Target, a mycothiol-dependent maleylpyruvate isomerase metal-binding domain-containing protein: MTPELTRLAAELTTVIDDVAAAFGGPADPTLSGELDCDPTTPGHLLCWQYGVRVDHPAAPETTLTTLLPALRRDGWESHDRSTPREQITRFTRDGADFTIHIAGPVTIIGSTRPVPA
Starting binder, a nanobody, with residues numbered sequentially along the chain: QVQLQESGGGLVQAGGSLRVSCAASGRTESILAMAWFRQAPGKEREFLAAMNISERTYYGDSVRGRFTISRDYAKNSVDLQLDGLRPEDTAVYYCAAASDLTLRFKESDLDYWGQGTQVTVSS

The predicted pose of the binder on its target:
Amino acid sequence: MTPELTRLAAELTTVIDDVAAAFGGPADPTLSGELDCDPTTPGHLLCWQYGVRVDHPAAPETTLTTLLPALRRDGWESHDRSTPREQITRFTRDGADFTIHIAGPVTIIGSTRPVPA
Amino acid sequence: QVQLQESGGGLVQAGGSLRVSCAASGRTESILAMAWFRQAPGKEREFLAAMNISERTYYGDSVRGRFTISRDYAKNSVDLQLDGLRPEDTAVYYCAAASDLTLRFKESDLDYWGQGTQVTVSS
């Protein structure tokens, strides 16, 4: 990975791990990897993707309510994608994103902003 | 506990377009990603495209630029738009879903499979 992608990956990983910890962890499983951000022109723009799961979250709806203003203060914009059976909140900041999915377990998946390969 | 149903297959002339759709039922809140695969006679299943709950999309090399995965929120389905079809695109197209995190979309990562829809491209 380039130095810039490495820095962005560390930043995103820290945010997602802090969010997972707020739900009570442990974050298991975790997955990460580099990918093409622009699937129509492969090899030009790279992202880092990171995902975690919290199988037995503590008070997940209350935790999300507490997290929303904190994440907004840190510059994240939130977008509701929930259905009647699941809460889905997508967060965006400067081309980075992550999504919190609450459907019993909590799953958090995100990507860094794109950087040149 | 998740059932997947594909629709939209059929016969189309080379250069044509087709849209296949995948509807999910049952415990749909357990789905973290949905994917499309295809299998031509005598070949292994081939990954085509996927979309996860963060709306991030993934494409196989052979179909990049010709196929587009999208979500239809009104129908609660994941669709694959097939453009620039060629006779070698003739296959059964399968919808699949993952209930765990995956970044690679190997067959073994998909927990639920539909029965498939036939796409036939004539020259």

Every structure here is a computer model, and whether an edit helps, hurts or leaves binding unchanged is likewise computed, not measured at the bench.

## Candidate 1: D100Y

Predicted effect on affinity, D100Y: detrimental. Position 100 sits in CDR3, where the baseline's Asp100 forms a salt bridge with the target's Arg53. Tyr100 finds no lasting contact with the target, and the binder's neighboring Leu101 loses its packing against target Gly51 and Val52. A likely reason is charge: tyrosine is neutral and cannot replace the ionic partner of Arg53. The starting design remains the baseline.

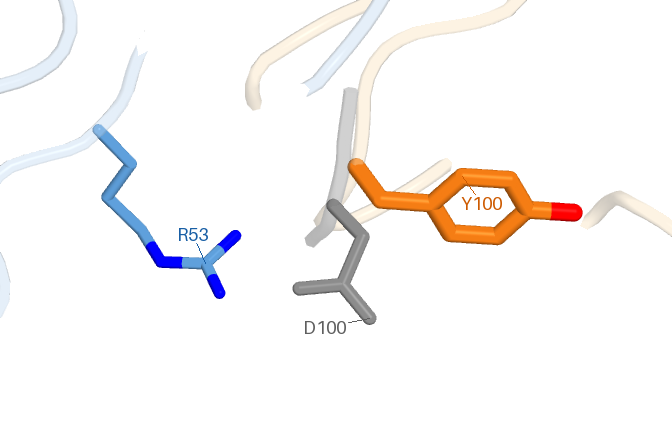
Close-up of D100Y near target Arg53, with the old side chain in gray, the new one in orange and the target residue in blue. Here and below, any dashes link polar atoms that lie close in one sampled model; some don't hold up in repeat predictions, and the text doesn't count them.

## Candidate 2: T57Y

If T57Y is made, the binder is expected to bind the target about equally well. Thr57, in CDR2, only grazes the target's Pro39, and Tyr57 does the same. Elsewhere, the binder's Glu55 picks up a salt bridge with target Arg90. The larger aromatic ring probably matters little because this position sits at the margin of the contact. The baseline stays as it is.

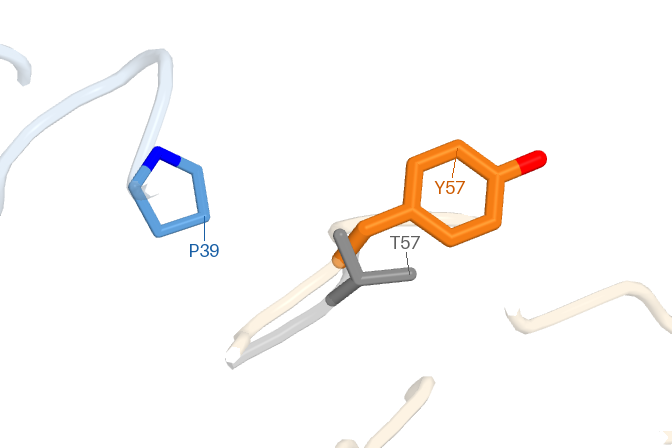
Close-up of T57Y beside target Pro39.

## Candidate 3: D100F

We evaluate D100F, back in CDR3. This binder is predicted to bind more weakly than the baseline. The salt bridge from Asp100 to target Arg53 disappears, and Phe100 makes no steady contact in its place. Binder Leu101 again loses target Gly51 and Val52, while Glu55 gains a salt bridge with target Arg90. As with tyrosine, the missing negative charge is the plausible culprit. The edit is not carried forward.

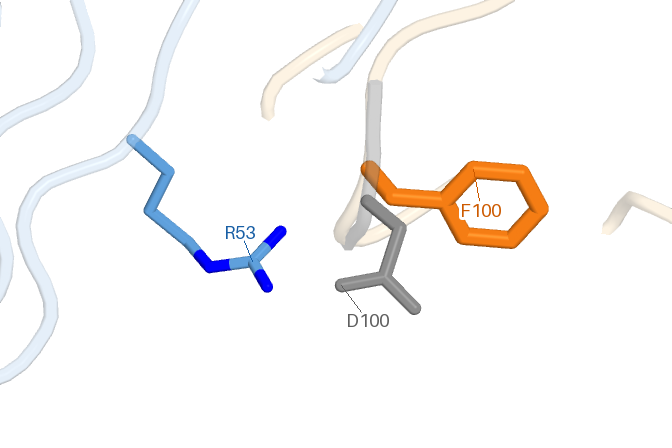
Close-up of D100F and target Arg53.

## Candidate 4: D100E

Against the target, the D100E form is predicted to perform better than the baseline. Glu100 keeps the salt bridge with target Arg53 that Asp100 makes. The model also shows binder Glu55 bridging to target Arg90 and Leu103 resting against target Gly33. Three replacements at this position now fit one inference: an acidic side chain suits Arg53. Why the longer acid should beat the shorter one is less clear from the contacts. D100E is carried forward, and the baseline now has Glu100.

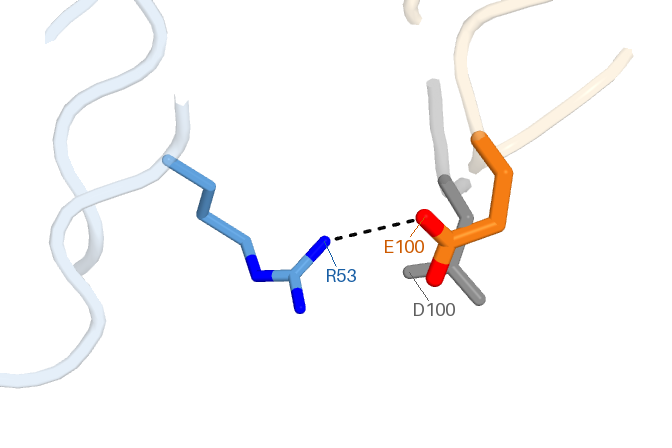
Close-up of D100E and target Arg53.

## Candidate 5: G26K

G26K is likely, relative to the new baseline, strongly detrimental to binding the target, according to the prediction. Gly26 lies in CDR1, and its backbone hydrogen-bonds to the target's Arg85. With Lys26, the model cannot place the residue reliably, so its contacts can't be read. One possible reason is size: glycine has no side chain, and lysine adds a long, charged one. The baseline is unchanged.

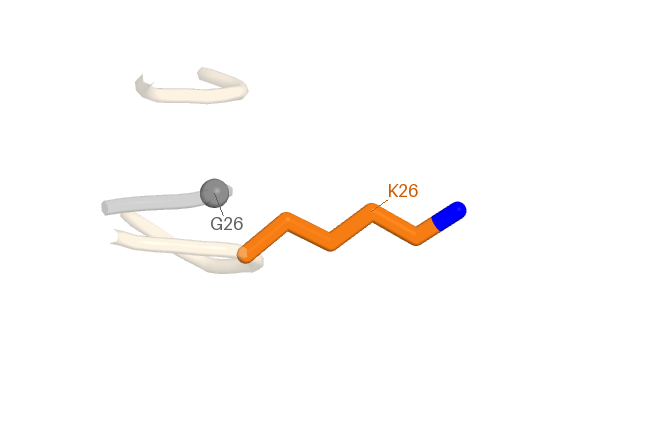
Close-up of G26K, with no target residue near enough to be drawn.

## Candidate 6: L103Y

The binder bearing L103Y is predicted to underperform the baseline. In CDR3, Leu103 nestles against target Leu31, Gly33 and Gln49, a patch of strand. Tyr103 keeps only Leu31. Binder Arg64 does gain a hydrogen bond to the backbone of target Pro39, but that does not rescue the prediction. Tyrosine is bulkier and more polar than leucine, so it may simply fit this patch less well. Leu103 stays.

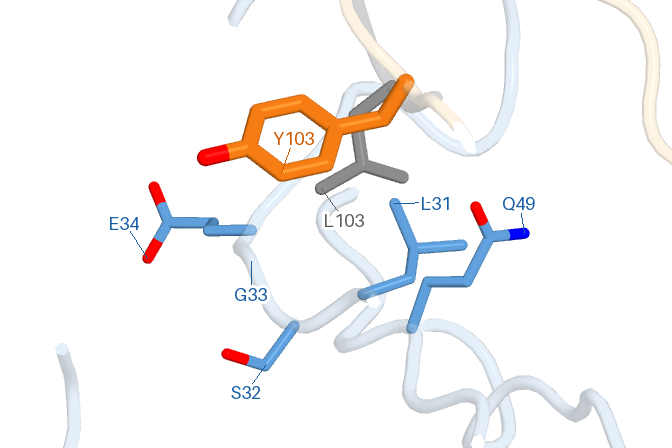
Close-up of L103Y among target residues Leu31, Ser32, Gly33, Glu34 and Gln49.

## Candidate 7: L32T

Predicted effect on affinity, L32T: strongly detrimental. Leu32, in CDR1, packs against the target's His101. Thr32 loses that and merely brushes target Arg53 and Thr107. The disturbance reaches CDR3, where binder Leu101 lets go of target Thr107 and Leu103 of target Gly33. Threonine is smaller and more polar, so the likely loss is greasy surface against the target. The baseline keeps Leu32.

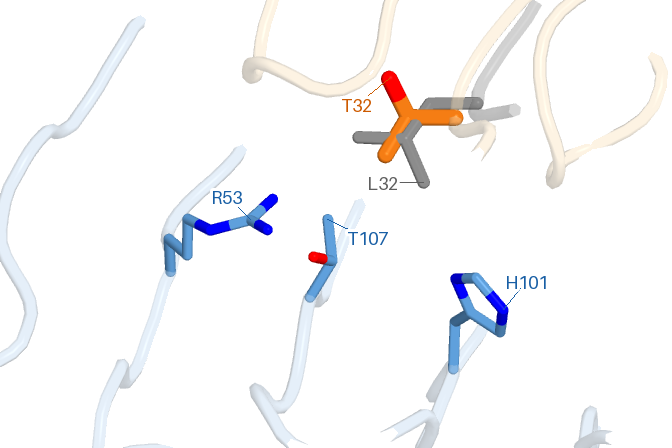
Close-up of L32T with target Arg53, His101 and Thr107.

## Candidate 8: E29H

If E29H is made, the binder is expected to bind the target much worse. Glu29, also in CDR1, lies against target Arg85, Glu86 and Ala103 and forms a salt bridge with Arg85. His29 still touches Glu86 and Ala103 but loses Arg85 altogether. The simplest inference is that histidine lacks the negative charge that Arg85 pairs with. Glu29 is retained.

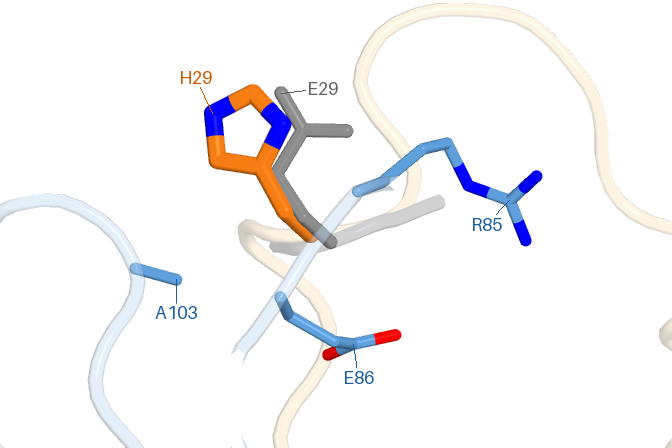
Close-up of E29H with target Arg85, Glu86 and Ala103.

## Candidate 9: G26N

We evaluate G26N, a second replacement at the CDR1 glycine. This binder is predicted to bind far more weakly than the baseline. The backbone hydrogen bond from Gly26 to target Arg85 is gone, and Asn26 has no steady contact of its own. Next door, binder Glu29 loses its packing on target Arg85, Glu86 and Ala103. New contacts appear too, including a salt bridge from binder Arg27 to target Glu86, yet they do not compensate. Like lysine, asparagine adds a side chain where glycine has none, which may be what the position resists. The baseline holds.

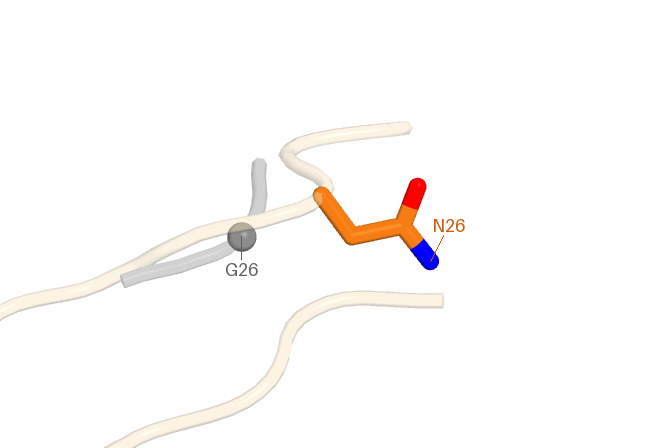
Close-up of G26N, with no target residue near enough to be drawn.

## Candidate 10: E29V

Against the target, the E29V form is predicted to perform much worse than the baseline. Glu29 offers both packing and a salt bridge to target Arg85. The model gives no dependable position for Val29, so its new contacts remain unknown. What is certain is that valine carries no charge, and that fits the histidine result at this same position. Glu29 stays.

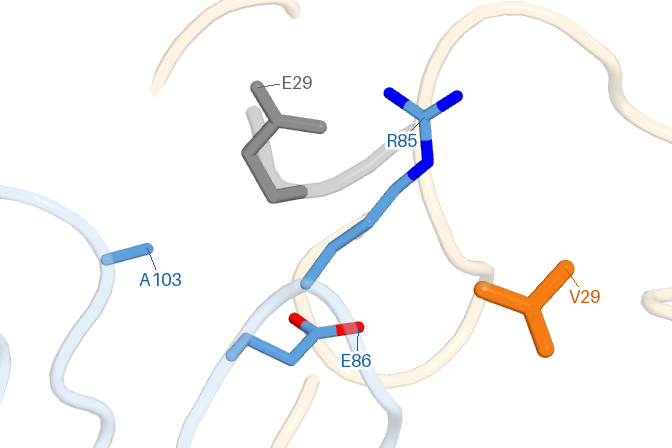
Close-up of E29V, the variant laid onto the earlier design's pose, with target Arg85, Glu86 and Ala103.

## Candidate 11: I53H

I53H is likely, relative to the baseline, highly detrimental to binding the target, again as a prediction. Ile53, in CDR2, rests on the target's His101 and Ile109, both on strands. His53 has no reliable modelled placement, so we can't say what it touches. A reasonable inference is that a polar ring is a poor substitute for a greasy side chain here. The baseline does not change.

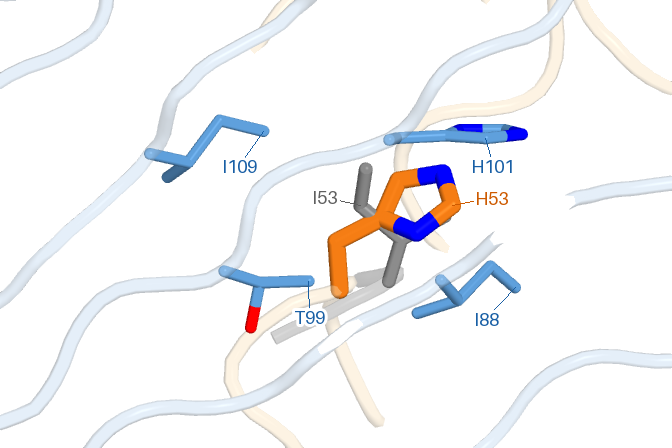
Close-up of I53H with target Ile88, Thr99, His101 and Ile109.

## Candidate 12: S54N

The binder bearing S54N is predicted to outperform the baseline. Ser54, in CDR2, contributes a backbone hydrogen bond to target Arg90. Asn54 keeps it, and adds a hydrogen bond to target Asp97 and packing against target Ile109. Binder Ile53 also reaches target Ile88, while Leu101 loses Thr107. Asparagine is larger than serine and still polar, which plausibly lets it do more here. S54N joins D100E in the baseline.

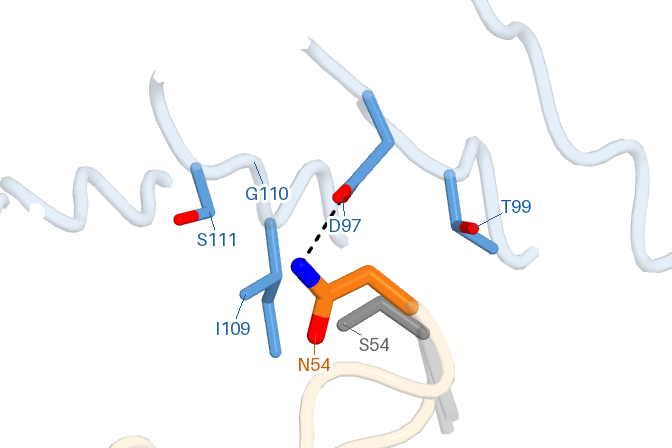
Close-up of S54N with target Asp97, Thr99, Ile109, Gly110 and Ser111.

## Candidate 13: R27W

Predicted effect on affinity, R27W: strongly detrimental. Arg27, in CDR1, only skims target Arg85, and so does Trp27. The changes lie elsewhere: binder Glu29 loses its backbone hydrogen bond to target His101, and Asn54 loses its hydrogen bonds to target Arg90 and Asp97. A bulky, uncharged aromatic may disturb its surroundings, though the contacts don't show how. Arg27 stays.

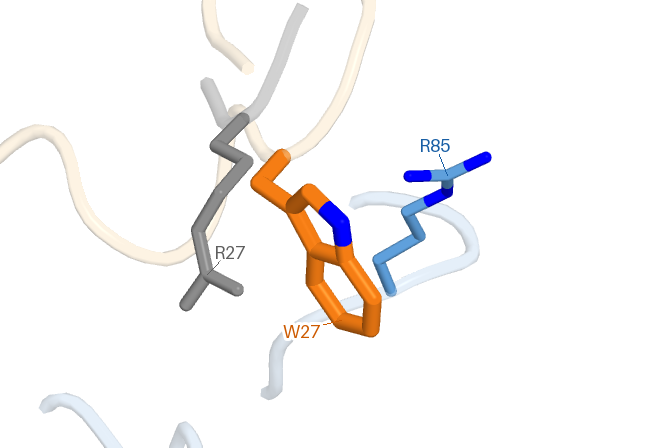
Close-up of R27W beside target Arg85.

## Candidate 14: L101P

If L101P is made, the binder is expected to bind the target worse. Leu101, in CDR3, packs against target Leu31, Gly51, Val52 and Ile109. Pro101 keeps Leu31 and Ile109 and gains Thr30, but drops Gly51 and Val52. Proline is smaller and more rigid than leucine, so it probably covers this greasy surface less fully. The baseline keeps Leu101.

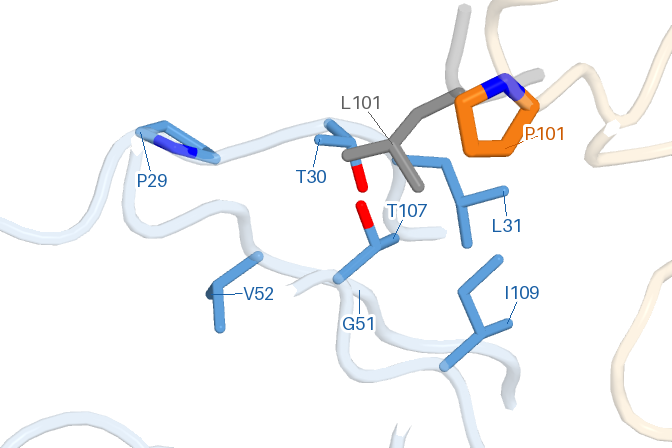
Close-up of L101P among target residues Pro29, Thr30, Leu31, Gly51, Val52, Thr107 and Ile109.

## Candidate 15: T28L

We evaluate T28L in CDR1. This binder is predicted to bind far more weakly than the baseline. Thr28 and Leu28 alike touch target Arg85 and Glu86 only lightly. Binder Glu29 loses its backbone hydrogen bond to target His101, and Ile53 loses target Ile88. Leucine is greasier than threonine and may sit poorly beside two charged residues, but the contacts do not fully account for so large a drop. Thr28 stays.

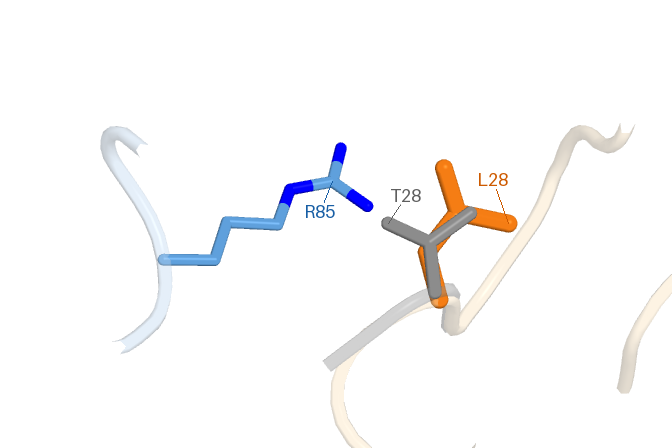
Close-up of T28L beside target Arg85.

## Candidate 16: T102Q

Against the target, the T102Q form is predicted to perform better than the baseline. Thr102, in CDR3, has only slight contact with target Leu31, and Gln102 has no more. Around it, binder Leu101 regains target Thr107 while Leu103 gives up Gln49. That is an even trade, so the contacts leave the improvement unexplained. T102Q is carried forward, alongside D100E and S54N.

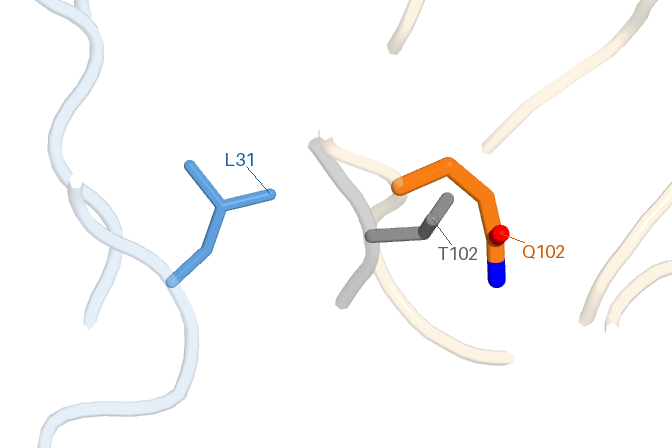
Close-up of T102Q beside target Leu31.

## Candidate 17: I53L

I53L is likely, relative to the baseline, neutral for binding the target, by prediction. Ile53 packs against target Ile88 and His101. Leu53 keeps His101 and swaps Ile88 for Thr99. Both side chains are greasy and similar in size, which plausibly explains the tie, in contrast to histidine at the same position. The baseline retains Ile53.

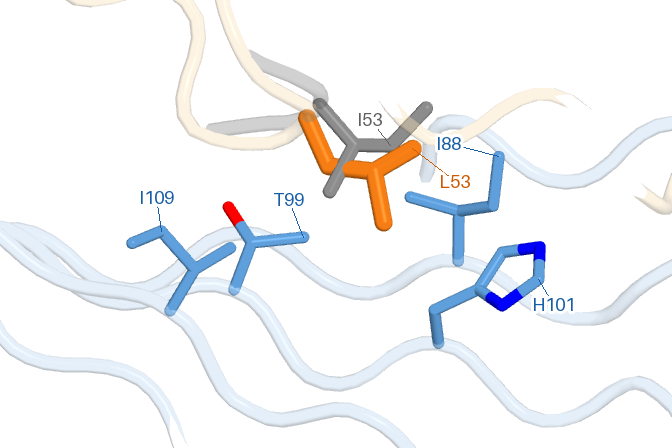
Close-up of I53L with target Ile88, Thr99, His101 and Ile109.

## Candidate 18: E55W

The binder bearing E55W is predicted to underperform the baseline by a wide margin. Glu55, in CDR2, forms salt bridges with target Arg81 and Arg90. Trp55 lies against both arginines and Ile88, but it is uncharged and cannot form those bridges. Losing the charge is the likely cost, and the added aromatic contact does not make up for it. Glu55 stays.

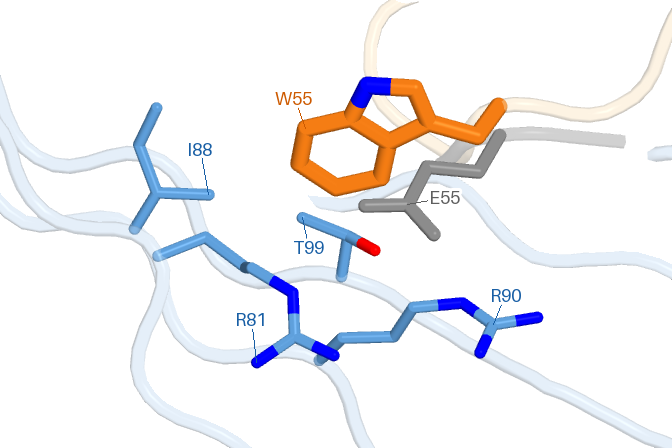
Close-up of E55W with target Arg81, Ile88, Arg90 and Thr99.

## Candidate 19: T57D

Predicted effect on affinity, T57D: none expected. Thr57 just reaches target Cys37, and Asp57 just reaches Leu35. Binder Tyr59 loses its packing on target Pro39, apparently without consequence. As with tyrosine here, a marginal position probably has little influence. The baseline is unchanged.

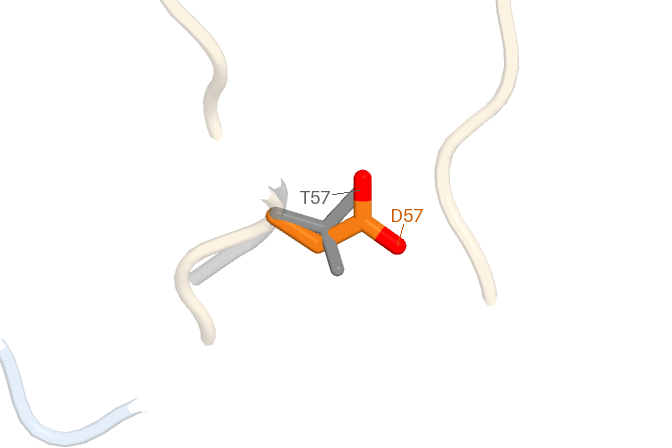
Close-up of T57D, with no target residue near enough to be drawn.

## What this target wants from a binder

The best design overall carries D100E, S54N and T102Q, and is predicted to bind far better than the start: QVQLQESGGGLVQAGGSLRVSCAASGRTESILAMAWFRQAPGKEREFLAAMNINERTYYGDSVRGRFTISRDYAKNSVDLQLDGLRPEDTAVYYCAAASELQLRFKESDLDYWGQGTQVTVSS

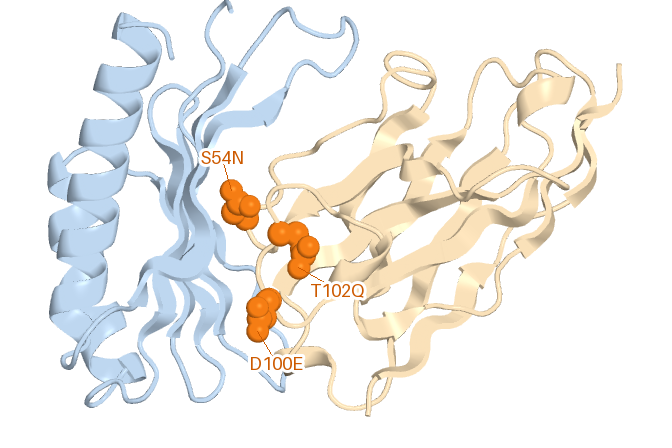
The whole final complex, with the target in pale blue, the binder in pale orange and the side chains that differ from the start as orange spheres.

The predictions favor acidic side chains facing the target's arginines. Position 55 wants its glutamate near Arg81 and Arg90, and position 29 wants glutamate near Arg85. Position 100 favors an acid, glutamate over aspartate, although its bridge to Arg53 is not among the contacts of the final model. Neutral replacements at these positions are best avoided.

Between these charges, the target's strands favor greasy side chains: leucine at 32, 101 and 103, and isoleucine or leucine at 53. Polar or poorly fitting substitutes fare worse there. At 54, asparagine is favored for its added contacts with Asp97 and Ile109.

In CDR1, keep Gly26, where both side chains tried are predicted to be very costly, and leave Arg27 and Thr28 alone, though each rests on a single edit. Position 57 looks tolerant. Gln102 is favored for reasons the contacts don't reveal.

Arg56, which pairs with target Asp97, and Arg64, which pairs with target Asp36, also look valuable in the final model, but neither was varied. Binder Asp61 sits close to that same Asp36, a like charge that could be worth testing.